Interviewer: Our target is the quinol monooxygenase YgiN: MITRYAMFEGRLKDGKTQAFRDGIRDRLVPILKTFDGVLEVSIAFTNERDEGAPDLPLILAVSYPDVDTMRAALASPAREHAIEVTGEIFAECFDGHIHHHVTERTAYPV

The starting binder is an antibody Fv: VH: QVQLVQSGAEVKKPGSSVKVSCKASGYRTKFFVISWVRQAPGQGLEWIGGIAPFFEITNYNAKFQGRVTITVDKSTTTAYMELSSLRSEDTAVYFCARLRLGSPDDKGHVWGQGTTVTVSS VL: DIQMTQSPSSLSASVGDRVTITCKASQSVSSYLAWYQQKPGKAPKFLIYAASNRASGVPDRFSGSGSGTDFTLTISSLQPEDFATYFCQQLKYFPTTFGQGTKLEIK

Here is the predicted structure of the unmutated complex.
Amino acid sequence: MITRYAMFEGRLKDGKTQAFRDGIRDRLVPILKTFDGVLEVSIAFTNERDEGAPDLPLILAVSYPDVDTMRAALASPAREHAIEVTGEIFAECFDGHIHHHVTERTAYPV
Amino acid sequence: QVQLVQSGAEVKKPGSSVKVSCKASGYRTKFFVISWVRQAPGQGLEWIGGIAPFFEITNYNAKFQGRVTITVDKSTTTAYMELSSLRSEDTAVYFCARLRLGSPDDKGHVWGQGTTVTVSS
Amino acid sequence: DIQMTQSPSSLSASVGDRVTITCKASQSVSSYLAWYQQKPGKAPKFLIYAASNRASGVPDRFSGSGSGTDFTLTISSLQPEDFATYFCQQLKYFPTTFGQGTKLEIK
């Protein structure tokens, strides 16, 4: 399974934590769920981090069955919509940047 | 408020190239998309492509692939569309626009004023 | 590519008339459909989004309906400023595509 992680690195603006989390959950996630061939969208909002760790208010993951499915999904108008909605959330709530890691992910249910 | 201001009209010979500019202002975020659309005289609208510059993403209509290049100068927030190997059927008004593709609930479509490109012998 | 076919290509009408323009997509575009008004020498003006919602500042006489493949723009009582060309656009797939336009002329 191919999972594309987006690491939101930076700082939430003062008083904007809930607005950021609501924007991601209510505006961005629904768009990502429309990507063709997407298996899963997951969001992780950071509540605690180790001393000295990068400030990552959000770790976002989108999973696909393979790289070709991922590339096709990213080549769609839905990606342009996601980009612009992310920009609106950044303008209101967040000072930072996003970096991506495309991974081979394996889950081991217990 | 987003505004898009385009370069002036151009007259070109077949086989040459044209580069149209589109200066954007009023964006509140670096995460924007600029699209290019053309309209031949008395005809409908035709999408050429678009660019999301801060993610370095460019999408082209396959009809123009190989002849069109869309770029942005991020320092001036100016988009460019260059069309090469011009033919008479490329005579059109060329618009840059914020179209918000994939966004059914869009309130903020913005169009440049258009740039007339005439291709004649 | 998704073909958008408008009907009619042109039409003559009088102030106060009710006008209906249709747009048909070659495959489903869900509700990813916009309508535009364009006057000669001007950029298109956004009228309807999501097939049925008026854009900001668009008068109540404009309405849109439909989903999937069949869409309608209705002008309930024409005003002098409504004589223009009207386009539909699907926004779901690359390349985004437009109808060929409907020219609405005064009679």

Where do they meet?

Designer: Mainly along a helical stretch of the target, from Ala75 to Phe90. I label antibody residues heavy or light, numbered sequentially along each chain; unlabelled residues are the target's. Heavy Phe31 and Phe55 cover a largely nonpolar patch around Ile83, heavy Arg98 and Arg100 pair with Glu84, and light Phe94 lies against Pro77. All structures and outcomes here are predictions of the interface, unsupported by experiment.

Interviewer: What does heavy F31G do in CDR-H1?

Designer: Its predicted effect is negative. The ring covers Ile83, Thr86, Gly87 and Phe90, whereas glycine only grazes the helix. Heavy Phe54 picks up Phe90, apparently too little compensation.

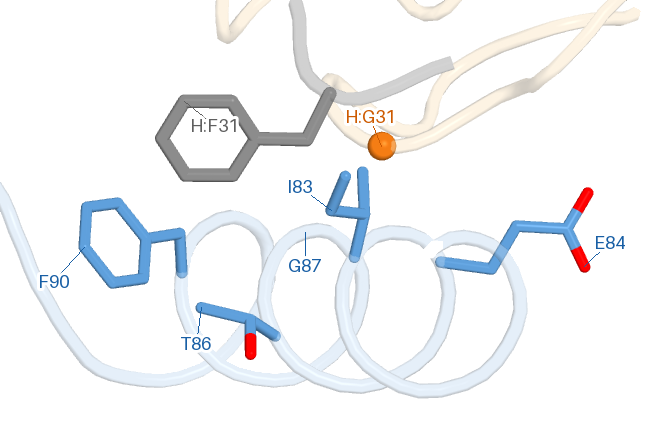
Heavy F31G beside Ile83, Gly87 and Phe90, with the old side chain gray, the new orange and target residues blue. Each close-up shows one of several predicted models, with close polar atoms joined by dashes; the discussion ignores those that don't recur across predictions.

Interviewer: And heavy F31M with light F94Q, in CDR-L3?

Designer: The predicted effect is strongly negative. Two interface rings disappear, including the one against Ala75, Ser76, Pro77 and Glu80. No reliable pose emerges, and I can't divide the blame.

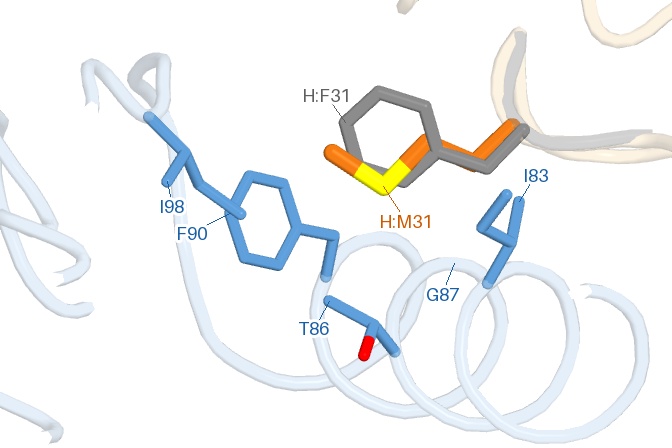
Heavy F31M near Ile83, Gly87 and Phe90.

Interviewer: What about heavy G102R, in CDR-H3, with light F94I?

Designer: Strongly negative in the prediction, with the pose uncertain. Heavy Gly102 just brushes His81, so arginine might crowd that spot, while branched isoleucine may poorly replace a flat ring.

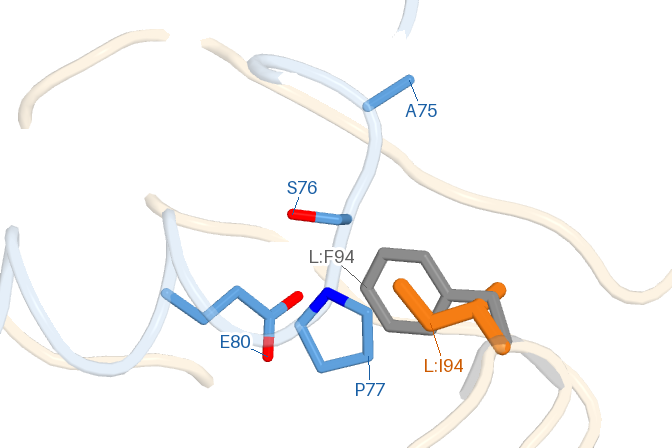
Light F94I laid onto the earlier design's pose, by Pro77 and Glu80.

Interviewer: How does heavy F31Y fare with heavy F55W, in CDR-H2?

Designer: The predicted effect is neutral, so neither is kept. Heavy Tyr31 trades Ile83 and Thr86 for Ala91. Heavy Trp55 retains Ile83, hydrogen-bonds to its backbone and reaches Thr86, Phe90 and Ile98. The patch seems to accept larger aromatics without rewarding them.

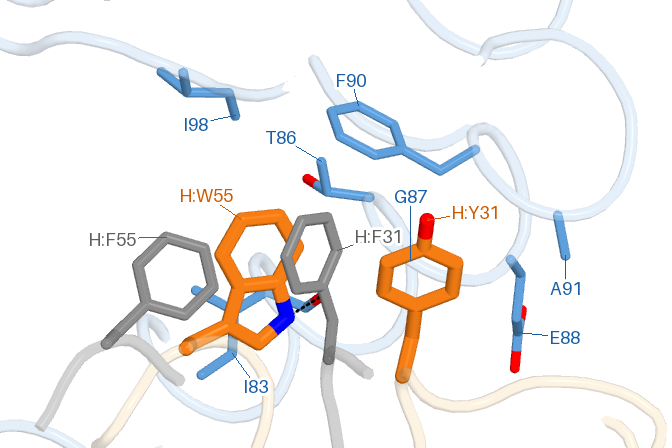
Heavy F31Y and F55W around Ile83, Phe90, Ala91 and Ile98.

Interviewer: Heavy V33Y, in CDR-H1, with light F94Y?

Designer: Also neutral, and not retained. Heavy Tyr33 touches Glu80 and Ile83 but loses valine's backbone hydrogen bond to Glu84. Light Tyr94 stays against Pro77 and hydrogen-bonds to Glu80, as does the backbone of heavy Leu101. Gains and losses may cancel.

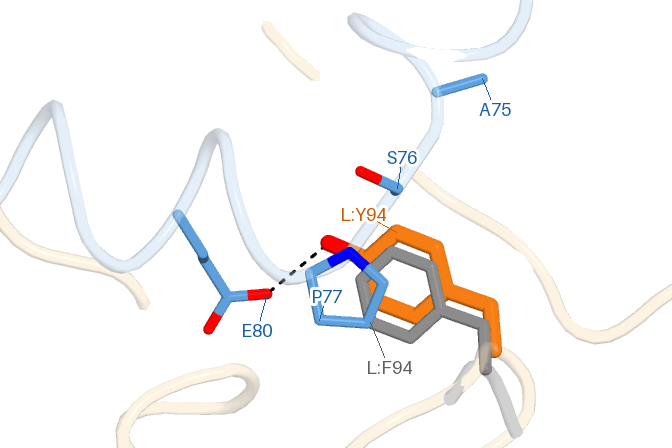
Light F94Y with Ala75, Ser76, Pro77 and Glu80.

Interviewer: What happens with heavy K30T and light F94K?

Designer: A large negative effect is predicted, without a dependable pose. Heavy Lys30 only skims Gly96, so I suspect the lost light-chain ring, though this trial doesn't isolate it.

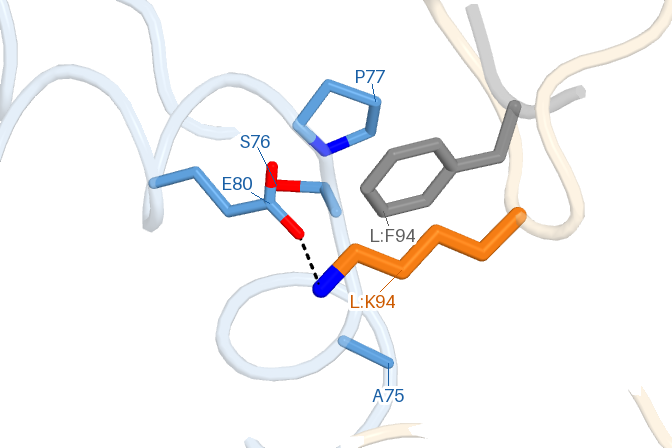
Light F94K near Pro77 and Glu80.

Interviewer: And heavy I57V with light F94R?

Designer: Again strongly negative. Valine shortens a CDR-H2 side chain resting on Arg79. Arginine could in principle pair with Glu80, but the complex is too uncertain to support that idea.

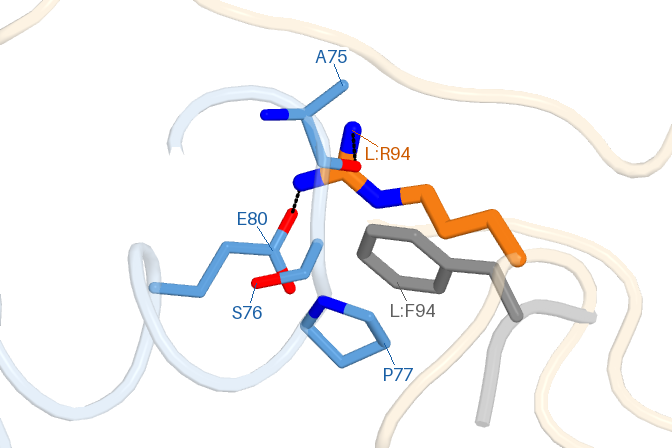
Light F94R near Pro77 and Glu80.

Interviewer: What does heavy N59H do in CDR-H2?

Designer: Its predicted effect is negative. Asparagine's amide donates a hydrogen bond to Glu80; histidine merely brushes Glu80 and Ala75. Its ring probably presents a donor at an unsuitable angle.

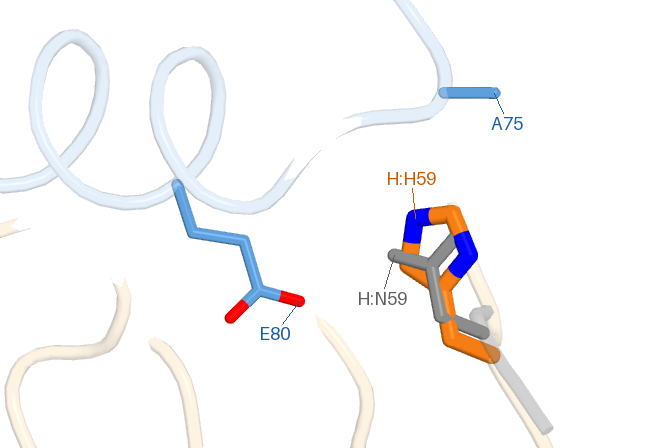
Heavy N59H beside Ala75 and Glu80.

Interviewer: How about heavy V33R with heavy A52G?

Designer: The prediction is strongly negative, and the antibody has no trustworthy placement. Compact heavy Val33 fits against Glu80 and Glu84, where arginine may be too long despite its complementary charge. Glycine also removes a methyl group that grazes Ile83.

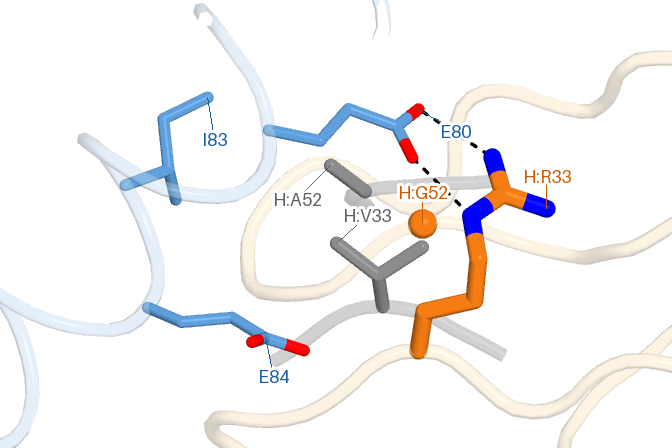
Heavy V33R and A52G with Glu80, Ile83 and Glu84.

Interviewer: And heavy N59L alone?

Designer: Strongly negative. Leucine's side chain cannot hydrogen-bond to Glu80 and finds no lasting contact. Heavy Phe31 also loses Ile83 and Thr86, and heavy Val33 its bond to Glu84. Together with histidine's result, this suggests asparagine helps position the interface.

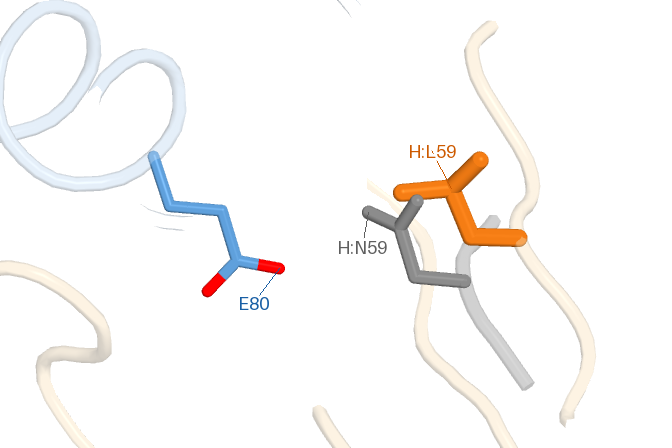
Heavy N59L beside Glu80.

Interviewer: What comes of heavy K30Q with heavy F55V?

Designer: The predicted effect is positive, making this the best design so far. Glutamine gives up lysine's faint touch on Gly96, while valine keeps the Ile83 contact, now joined by heavy Ala52. Heavy Phe31 shifts from Ile83 and Thr86 toward Glu88 and Ala91. Either substitution could be responsible.

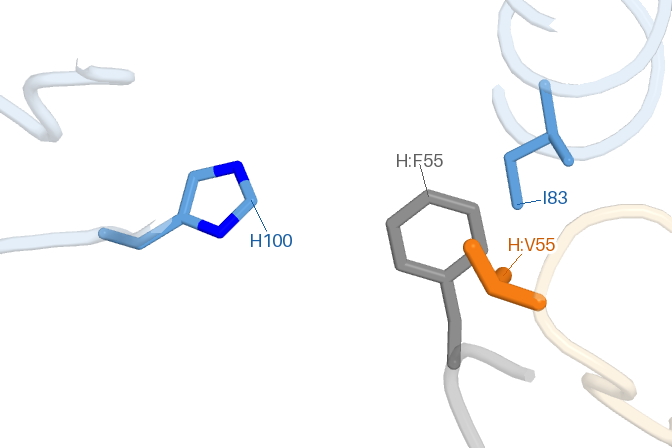
Heavy F55V with Ile83 and His100.

Interviewer: On that background, heavy P104L and light L91I?

Designer: Positive as well, and both carry forward. Neither proline nor leucine at heavy 104 holds a target contact, and light 91 only grazes Pro77 either way. The benefit may come through CDR3 loop shape: heavy Val33 regains its Glu84 bond, heavy Ser103 settles against His81, and heavy Asp105 no longer sits near the like-charged Glu88.

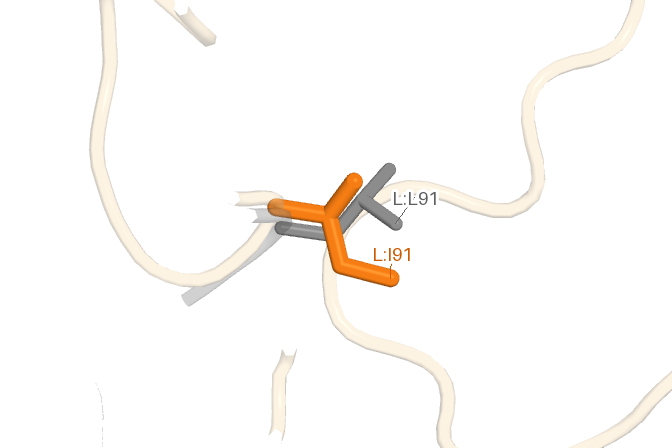
Close-up of light L91I.

Interviewer: What about heavy S103N with light Y32L, in CDR-L1?

Designer: That pair has a strongly negative predicted effect. Serine's contact with His81 and tyrosine's slight touch on Thr34 both vanish. A new salt bridge from heavy Arg28 to Glu92 apparently cannot compensate.

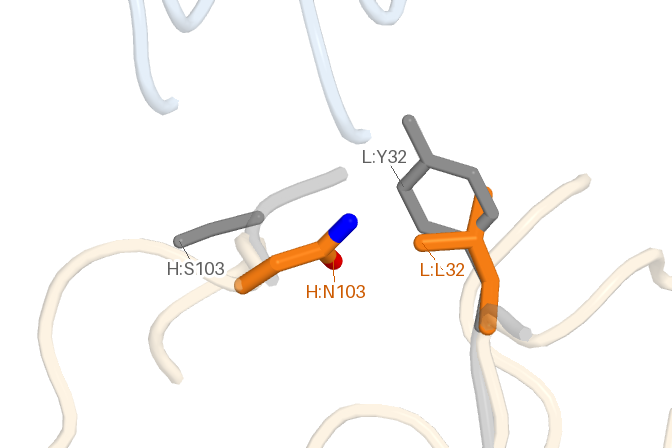
Heavy S103N and light Y32L, with the old binder laid onto the new pose.

Interviewer: And heavy V55F, restoring phenylalanine?

Designer: The predicted effect is positive, and this becomes the best design so far. Where valine touches Ile83, the ring lies across Thr86, Gly87 and Phe90, and heavy Phe54 shifts toward Ala91. Having no side chain, Gly87 plausibly leaves room for a flat ring. So valine may not explain the earlier gain, although the background has changed.

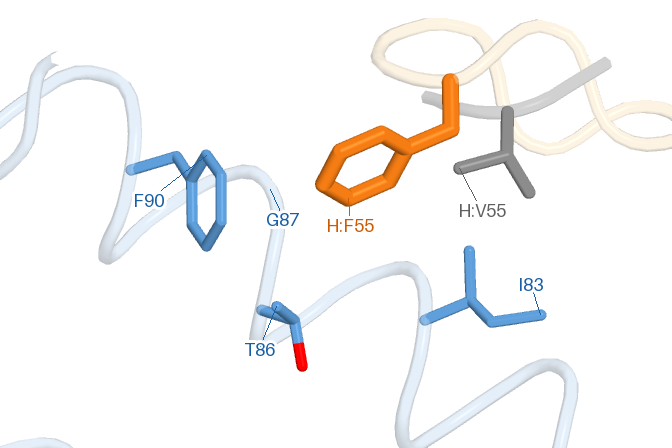
Heavy V55F with Ile83, Thr86, Gly87 and Phe90.

Interviewer: How does light K92H fare in CDR-L3?

Designer: It comes out negative. Lysine's salt bridge to Asp36 becomes a hydrogen bond, and mostly uncharged histidine probably suits that carboxylate less well. The hydrogen bonds from light Tyr93 to Asp36 and heavy Asn59 to Glu80 also go.

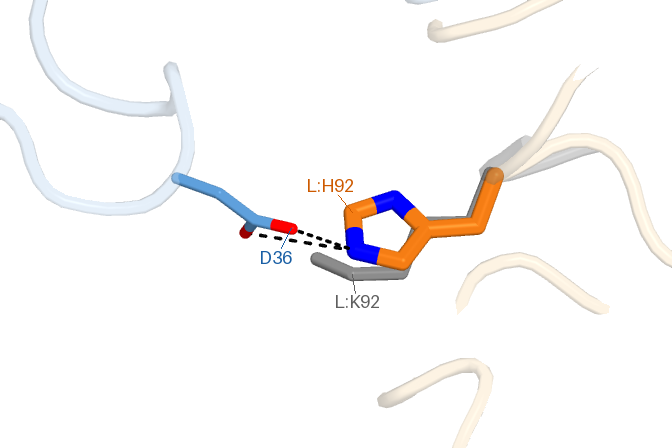
Light K92H beside Asp36.

Interviewer: What does light F94M do by itself?

Designer: Its predicted effect is strongly negative. Methionine touches the same Ser76, Pro77 and Glu80, yet heavy Asn59 and light Tyr93 lose their hydrogen bonds. I infer that the rigid ring supports neighbouring contacts in a way a flexible chain cannot.

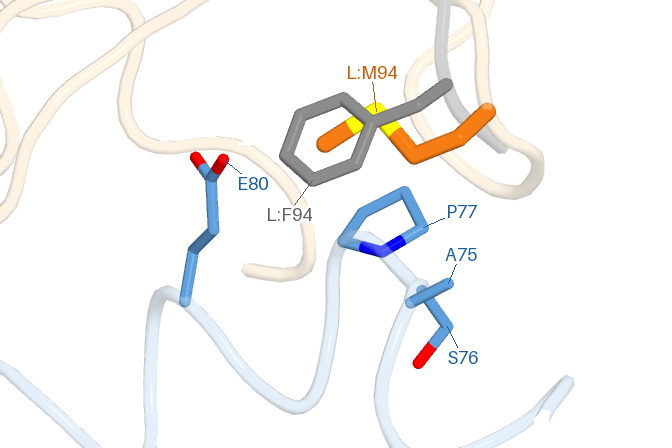
Light F94M with Ser76, Pro77 and Glu80.

Interviewer: And heavy L101Y with light F94Y?

Designer: Strongly negative in the prediction. Heavy 101 goes from skimming Pro77, Glu80 and His81 to resting on Pro77, and light Tyr94 adds a hydrogen bond to Glu80. However, heavy Asn59 and light Tyr93 lose theirs, and heavy Ser103 leaves His81. Light F94Y appears in a neutral pair earlier, so heavy Tyr101 or the combination may be at fault.

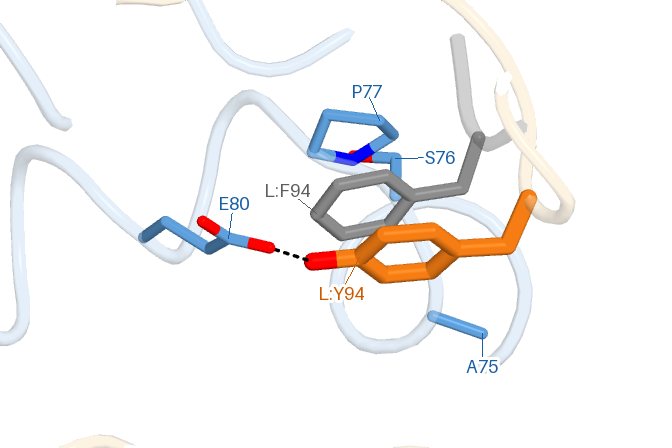
Light F94Y among Ala75, Ser76, Pro77 and Glu80.

Interviewer: What about heavy V33K with heavy R100Y?

Designer: The predicted effect is large and negative. Lysine gains a salt bridge to Glu80 but drops valine's Glu84 contacts, while tyrosine forfeits arginine's bridge to Glu84 and finds no steady partner. The heavy Asn59 and light Tyr93 bonds disappear too. Pairing with one glutamate seemingly cannot repay those losses.

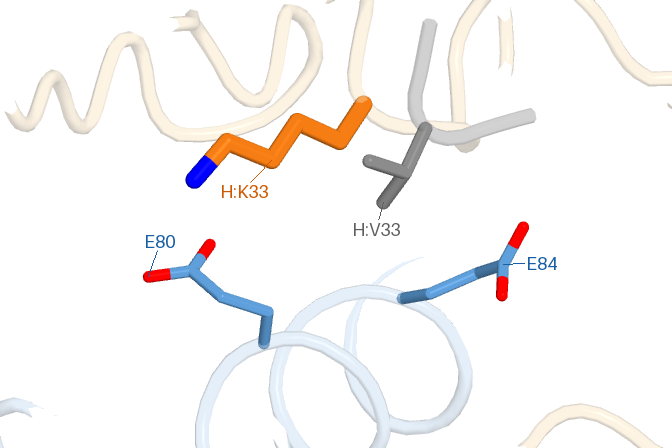
Heavy V33K with Glu80 and Glu84.

Interviewer: Which design is best overall?

Designer: The one carrying heavy K30Q, heavy P104L and light L91I, with heavy Phe55 restored. It is predicted to be far better than the start, with a confidently modelled interface, although none of the changed side chains makes substantial target contact.

Its sequence is: VH: QVQLVQSGAEVKKPGSSVKVSCKASGYRTQFFVISWVRQAPGQGLEWIGGIAPFFEITNYNAKFQGRVTITVDKSTTTAYMELSSLRSEDTAVYFCARLRLGSLDDKGHVWGQGTTVTVSS VL: DIQMTQSPSSLSASVGDRVTITCKASQSVSSYLAWYQQKPGKAPKFLIYAASNRASGVPDRFSGSGSGTDFTLTISSLQPEDFATYFCQQIKYFPTTFGQGTKLEIK

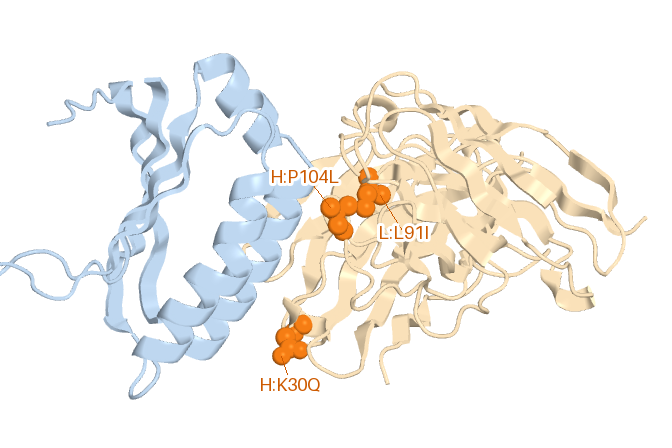
The whole final complex, with the target pale blue, the binder pale orange and side chains that differ from the start as orange spheres.

Interviewer: So what does this target want from a binder?

Designer: The predictions favor aromatics at heavy 31, 54 and 55 over the surface around Gly87 and Phe90, and another at light 94 against Pro77. For the target's acids, they favor heavy Arg98 and Arg100 at Glu84, heavy Asn59 at Glu80, and light Lys92 and Tyr93 at Asp36. Compact heavy Val33 and Ser103 fit against the helix, and heavy Ile57 covers Ile83.

They argue against stripping the side chain from heavy 31, replacing heavy Asn59, removing the charge at light 92, or putting a nonaromatic residue at light 94. Long cationic side chains at heavy 33 also look unpromising, though that evidence comes from paired substitutions. The favored approach is to preserve the rings and polar partners while adjusting the loop residues around them.